Our target is the TubC N-terminal docking domain-containing protein from Thiothrix.

Here is its sequence: MTLSDCLQSMQGFGVTLQRNGDGLAIQSNAFKPTDQQKAILKAHKPLLLAILPDRAGQPIGALLDALEVYQERAAILAESNLDPLTIERIALDQAQRVLLPNGKAQPC

And here is our starting antibody Fv, numbered sequentially along each chain: VH: EVQLQQSGPELVKPGASVKMSCKASGYNFTIDFMHWNKQSHGKSLEWIGYILPEYGFAGYNHKFKGKATLTVDKSSSTAYMDVRTLTSEDSAVYYCGRYNILKPSYWGQGTTLTVSS VL: DVLMTQTPLSLPVSLGDQASISCRSSQTLKTIRGNNRLEWYLQKPGQSPKLLIYKATNRDSGVPDRFSGSGSGTDFTLKISRVEAEDLGVYYCFQSKGLRATFGGGTKLEIK

Modelled complex:
Amino acid sequence: MTLSDCLQSMQGFGVTLQRNGDGLAIQSNAFKPTDQQKAILKAHKPLLLAILPDRAGQPIGALLDALEVYQERAAILAESNLDPLTIERIALDQAQRVLLPNGKAQPC
Amino acid sequence: EVQLQQSGPELVKPGASVKMSCKASGYNFTIDFMHWNKQSHGKSLEWIGYILPEYGFAGYNHKFKGKATLTVDKSSSTAYMDVRTLTSEDSAVYYCGRYNILKPSYWGQGTTLTVSS
Amino acid sequence: DVLMTQTPLSLPVSLGDQASISCRSSQTLKTIRGNNRLEWYLQKPGQSPKLLIYKATNRDSGVPDRFSGSGSGTDFTLKISRVEAEDLGVYYCFQSKGLRATFGGGTKLEIK
């Protein structure tokens, strides 16, 4: 099960994900993630924390949009001469801007 | 409202270079790819390349590598295409377009380039 | 690169006919959200291409409901239920999923 499959399986239940510093919180009224869903989220926690704005819960659909931008940028830039760390930084920056509707980068 | 305003028509001699512009408004210029396309008279659209304005990074169709150069000026929200060593085969209408994997595309009105002796 | 194959290349019609244009991609255009990154454009003579359909099935604002898009994955269709004079021109499919954007070769919709 990929991160994308996991997030898709959580859609439609009013779930949001929120970064709280180095923590990842799942917020919902009635949804309880399975052990498999928790394991997938834990395995991808560094990527999720890198994309999510701090203390601003995001619906699953918005996260799927941000992840799609991340994957697209990484795939396009992989055909360049840029080093892998630069590619990752650009892909993360572009994904973060999906969750900041005015397109501003997060302050460093 | 998204708008892409392209520079006016150009009449140039073979061997010269031309630089055309595409001024963007109504969206955040820095986050979306800007694409450029060529349409020769009576022909289909041909993709030239893209630029990612925040970083100035450009990728090109191999056919146009060395022929076209894409740049941006972020402060004026303007994309540029420089076409060098012009021949009659470069005569075409050139379009800039904003593409986004999440949103509909928008296109400029086109810049007509005529290369004539 | 994603190859876009568009058929037919020329589609002669009478006004009031139904028209159907096919577009096939070499790779799936379906995103992780299940949307298809396939757009349809109409280019009238002397004009820039105008968006008709995005995400394979959604009409752009102001596009008449005689235009409909269908299909998923690699096979897509644009239908015009009753062709009007203003519909004549060249139709392009266009993919924007994840890689370099590409156009189909175009379909000229013209009067018999």

Every structure and binding effect I describe is a model's prediction, not an experimental finding.

## Step 1: VH T30G/I101V/L102A

We begin with VH T30G/I101V/L102A, and predicted affinity stays about level. VH 30 loses its hydrogen bond to target R97, VH 101 keeps only target V69, and VH 102 lets go entirely. New VL contacts with target Q11 and I76 may compensate. The starting design remains the current lead.

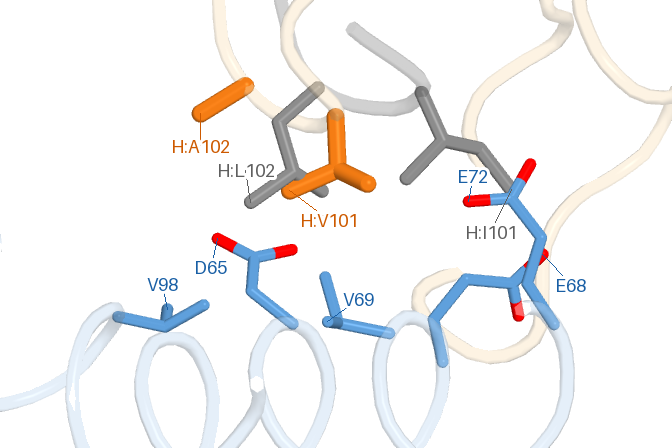
VH I101V/L102A, old side chains gray and new ones orange, with target D65, E68, V69, E72 and V98 in blue. Each close-up shows one of several predicted models, with close polar atoms joined by dashes; only those that persist from model to model count as bonds in the text.

## Step 2: VL I32F

VL I32F appears highly beneficial to predicted binding. The isoleucine lies against target S4, L64, L67 and E68. Phenylalanine gives up L64 but reaches L3 and Q71, and adds backbone hydrogen bonds to S4 and E68. The broader ring seems to fill this helical surface better, and we carry it forward.

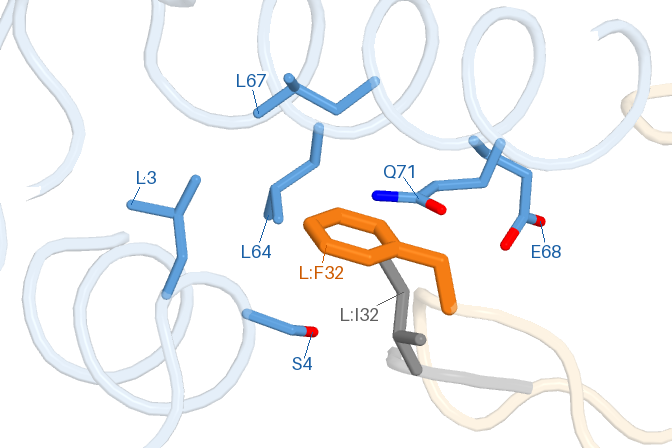
VL I32F among target L3, S4, L67 and Q71, with the old binder laid onto the new pose.

## Step 3: VH D32Y/L102K, VL F32V

The predicted affinity conferred by VH D32Y/L102K with VL F32V trails the current lead's badly. The variant cannot be placed reliably, so contacts offer no explanation. Losing the VL ring is one suspect; putting lysine near target V69 and V98 is another.

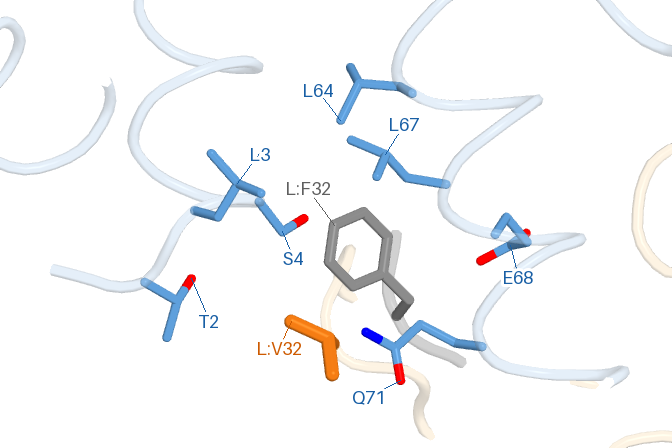
VL F32V, laid onto the earlier pose, near target L3, S4, L67 and Q71.

## Step 4: VH I101V

For the VH I101V variant, binding is expected to persist essentially unchanged. Valine meets target E68, V69 and E72 just as isoleucine does, so the extra carbon seems dispensable. We stay with isoleucine.

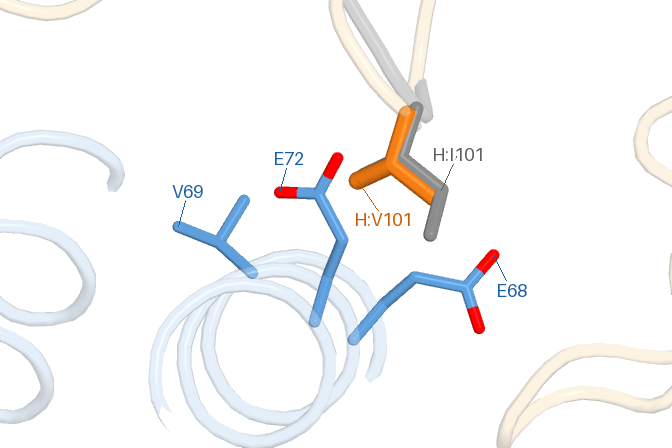
VH I101V beside target E68, V69 and E72.

## Step 5: VH N28S/L102G, VL F32N

Where do VH N28S/L102G and VL F32N leave us? With predicted affinity greatly diminished, and no trustworthy pose. VH N28 has no stable contact to lose, so I suspect the loss of hydrophobic bulk at the other two positions.

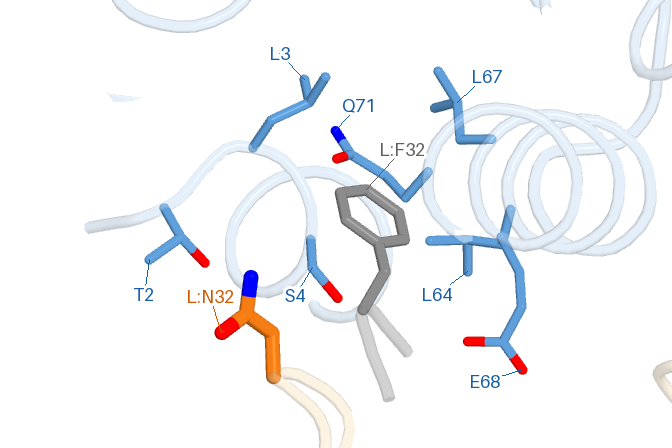
VL F32N, laid onto the earlier pose, near target L3, S4, L67 and Q71.

## Step 6: VH L52Y/I101F, VL T31F

VH L52Y/I101F with VL T31F appears detrimental to modelled binding. Each ring finds a contact, but VL 31 loses its hydrogen bond to target E68, and VH 101 trades target E68 and E72 for V98. The pose shifts, and the salt bridge from VH E54 to target R97 breaks. Together, the rings may be too bulky.

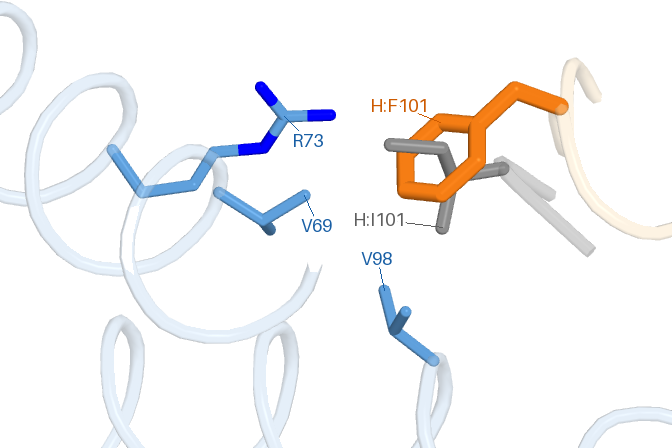
VH I101F near target V69, R73 and V98, with the old binder laid onto the new pose.

## Step 7: VL R33F

The computed affinity with VL R33F falls far short of the current lead's. Arginine forms a salt bridge with target D65. Phenylalanine drops that and spreads onto target S4 and L67, which VL F32 then loses. The neighboring rings seem to compete for one patch.

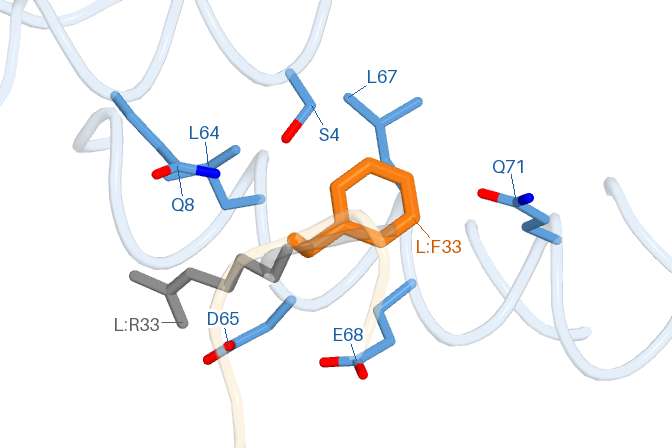
VL R33F with target S4, L64, D65 and L67.

## Step 8: VH T30Q/I31L/F33D

For VH T30Q/I31L/F33D, binding is predicted to improve. VH Q30 makes no lasting contact, and VH L31 still touches target R97 but lacks the earlier backbone hydrogen bond to R73. At VH 33, a ring resting on target R73 and I76 becomes an aspartate salt-bridged to R73. That charge pairing is a plausible reason, though the swaps come together. All three enter the current lead.

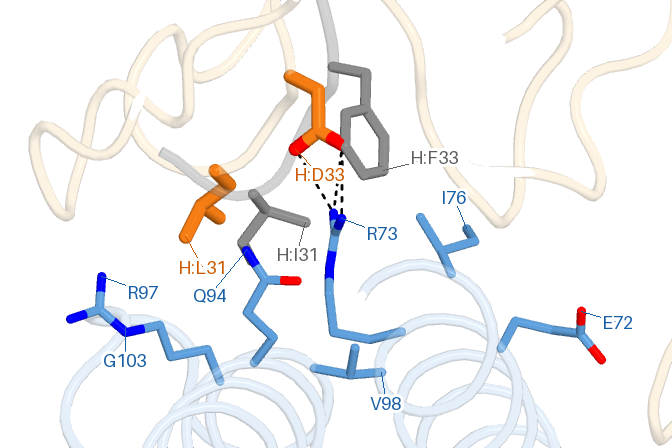
VH I31L/F33D near target R73, I76 and R97.

## Step 9: VH L102W

With VH L102W, predicted affinity is sharply diminished. Tryptophan keeps leucine's contacts with target D65 and V69 but loses E68. Meanwhile, VH I101 slips off target R73, and VL F32 loses its backbone hydrogen bond to target E68. The large indole may be unsettling its neighbors.

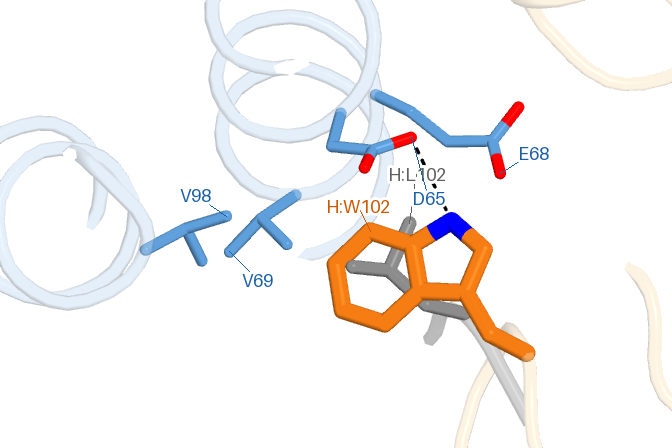
VH L102W against target D65, E68, V69 and V98.

## Step 10: VH L31I/F57L/I101P

VH L31I/F57L/I101P looks harmful to predicted binding. VH 31 now only grazes the target, VH 57 keeps target L82 but loses T86 and I90, and proline at VH 101 holds only target E72. The salt bridge from VL K97 to E72 also goes. The interface seems to thin in several places at once.

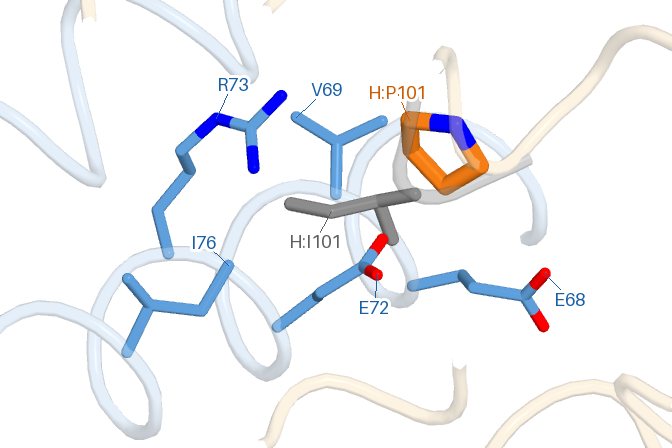
VH I101P beside target E68, V69, E72 and R73.

## Step 11: VL D60F

The modelled affinity conferred by VL D60F roughly equals the current lead's. Neither side chain engages the target steadily, which probably explains why such different chemistry matters so little. We keep aspartate.

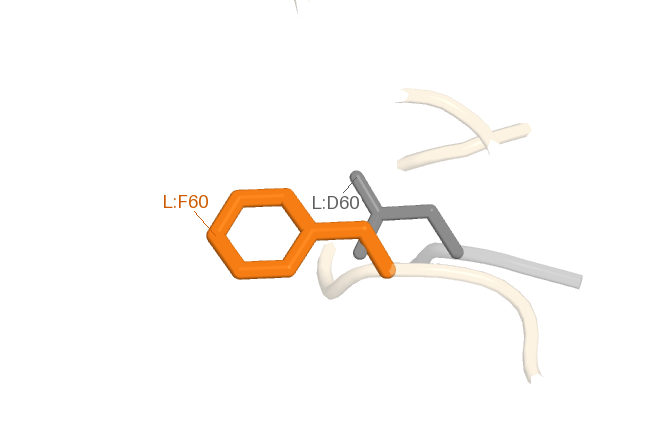
VL D60F, with no target residue close enough to draw.

## Step 12: VH Y55S/L102F, VL L99M

For VH Y55S/L102F with VL L99M, predicted binding deteriorates. VH Y55 leans on target I90 and Q94 and hydrogen-bonds to D93; serine does none of this. VH 102 trades target E68 for V98, and VL 99 retains only target I76. The pose also shifts, bringing VH D33 near target E72, where like charges may repel.

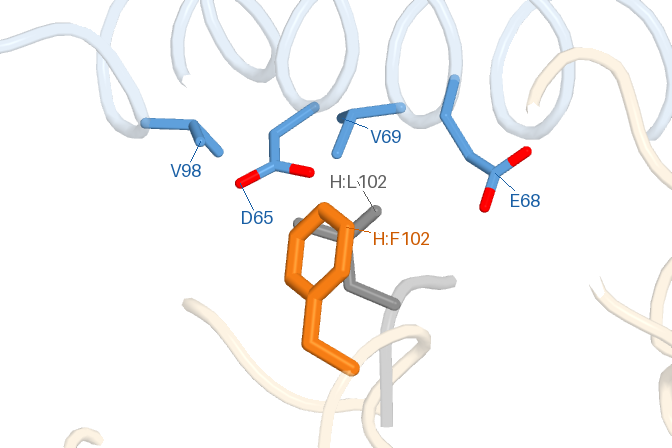
VH L102F against target D65, E68, V69 and V98.

## Step 13: VH D33F, VL F32I/L99H

The status of VH D33F with VL F32I/L99H is a large drop in predicted affinity. VH 33 loses its salt bridge to target R73, VL 32 loses target L3 and its backbone hydrogen bonds, and VL 99 loses target S80. Two of these swaps restore starting residues, so they may be undoing earlier gains.

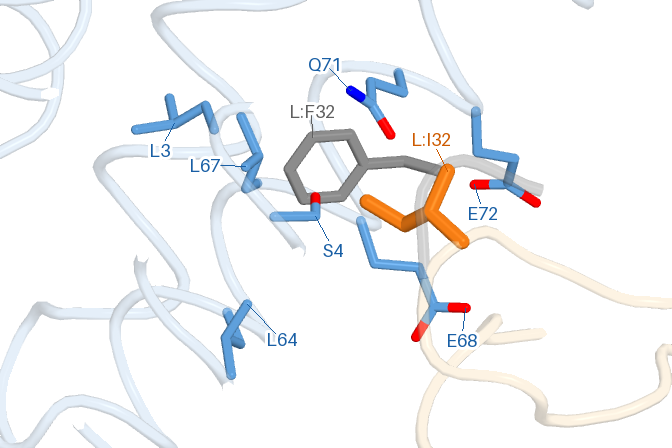
VL F32I among target L3, S4, L67, E68 and Q71.

## Step 14: VH L52F

VH L52F appears inconsequential for computed binding. Leucine only brushes target R73, L77 and I90, and phenylalanine just skims R73. Neither seems to contribute much, and leucine stays.

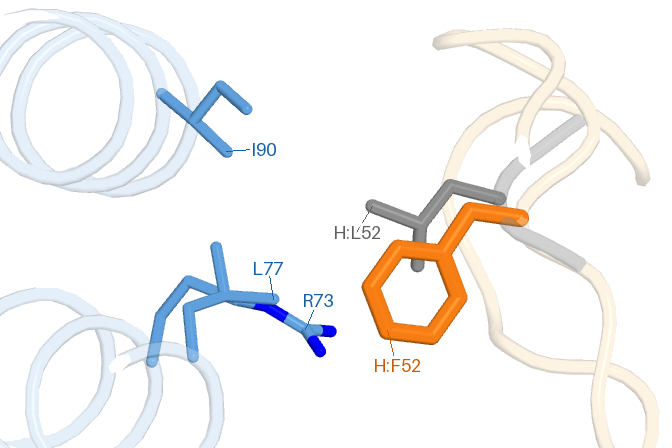
VH L52F near target R73, L77 and I90.

## Step 15: VL R33M

The expected affinity with VL R33M about matches the current lead's. Methionine gives up the salt bridge to target D65 but still lies along L64 and E68. So the bridge looks dispensable, and phenylalanine's trouble here more likely comes from crowding VL F32. We keep arginine.

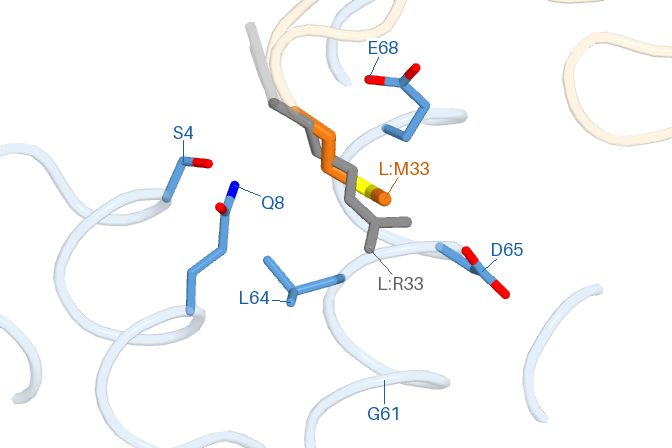
VL R33M with target Q8, L64, D65 and E68.

## Step 16: VL L99P

For the VL L99P variant, modelled binding improves. Leucine touches target I76, E79 and S80, while proline touches only E79. But look next door: VL R100 gains a salt bridge to E79. Proline restricts the backbone, and may hold the loop in a shape that favors this pairing. It joins the current lead.

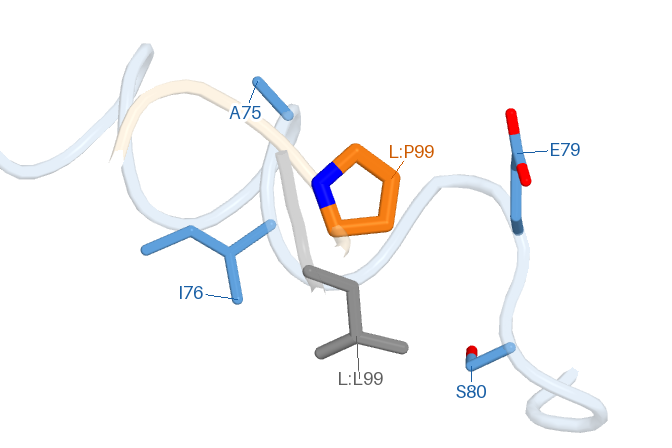
VL L99P beside target A75, I76, E79 and S80.

## Step 17: VH L102F, VL R33F/P99H

With VH L102F and VL R33F/P99H, predicted affinity falls steeply. VH 102 keeps its partners, but VL 99 moves from target E79 to I76, and VL F33 again intrudes on the patch used by VL F32. The pose shifts, and VH I101 loses target E72 and R73. Crowding may again contribute.

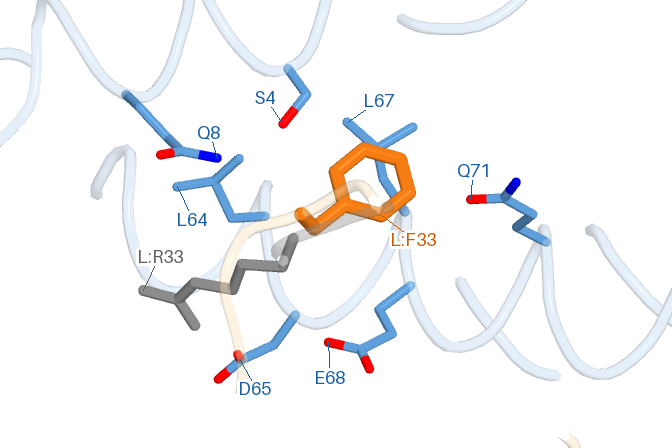
VL R33F with target S4, L67, E68 and Q71.

## Step 18: VH Y55W, VL F32Y/G98F

VH Y55W with VL F32Y/G98F appears detrimental to predicted binding. VH W55 adds contact with target D93 and Q94, and VL F98 scarcely reaches target I76. Tyrosine at VL 32 hydrogen-bonds to the backbone of target S4 but loses L3, L67 and E68. Its hydroxyl may draw the ring out of place, though that swap is not isolated.

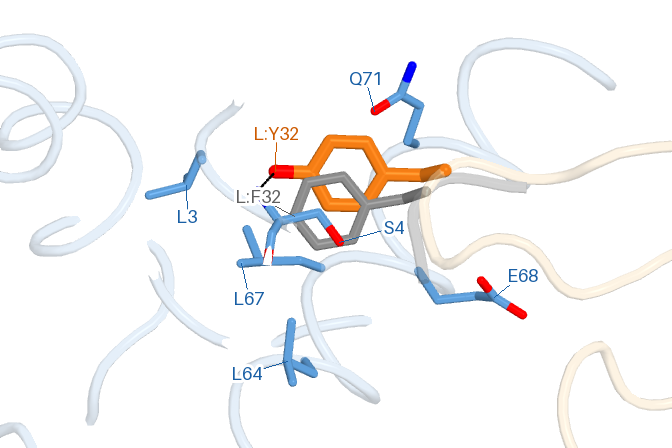
VL F32Y among target L3, S4, L67, E68 and Q71.

## The resulting design

Our best design overall comes from step 16. It carries VH T30Q/I31L/F33D and VL I32F/L99P, and is predicted to bind far better than the start, with a confidently modelled interface.

Here is its sequence: VH: EVQLQQSGPELVKPGASVKMSCKASGYNFQLDDMHWNKQSHGKSLEWIGYILPEYGFAGYNHKFKGKATLTVDKSSSTAYMDVRTLTSEDSAVYYCGRYNILKPSYWGQGTTLTVSS VL: DVLMTQTPLSLPVSLGDQASISCRSSQTLKTFRGNNRLEWYLQKPGQSPKLLIYKATNRDSGVPDRFSGSGSGTDFTLKISRVEAEDLGVYYCFQSKGPRATFGGGTKLEIK

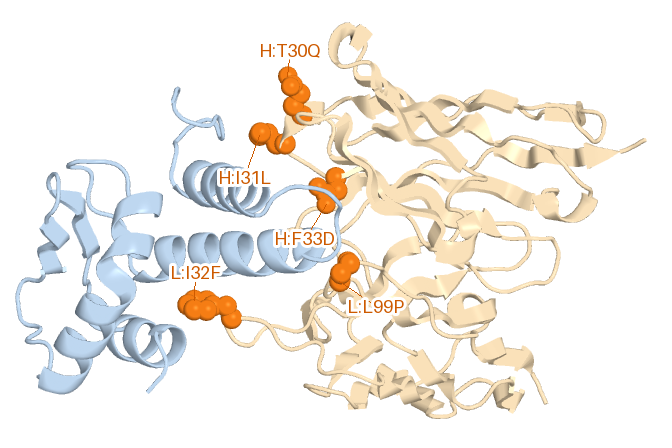
The whole final complex, target pale blue and binder pale orange, with side chains that differ from the start as orange spheres.

So what does this target want? Most clearly, the predictions favor phenylalanine at VL 32, against target L3, S4, L67, E68 and Q71. They also favor complementary charges: acidic VH D33 and E54 facing target R73 and R97, basic VL R37 and K97 facing target E72, and VL R100 facing target E79, apparently helped by proline at VL 99.

Around target V69, they favor medium aliphatic side chains: isoleucine or valine at VH 101, and leucine at VH 102. The best design also keeps VL T31 hydrogen-bonded to target E68, and aromatic VH Y50, Y55 and F57 over target I76, I90 and L82, though none is tested alone.

Finally, the predictions argue against phenylalanine at VL 33 and tryptophan at VH 102. In both places, a big ring seems to cost its neighbors their contacts.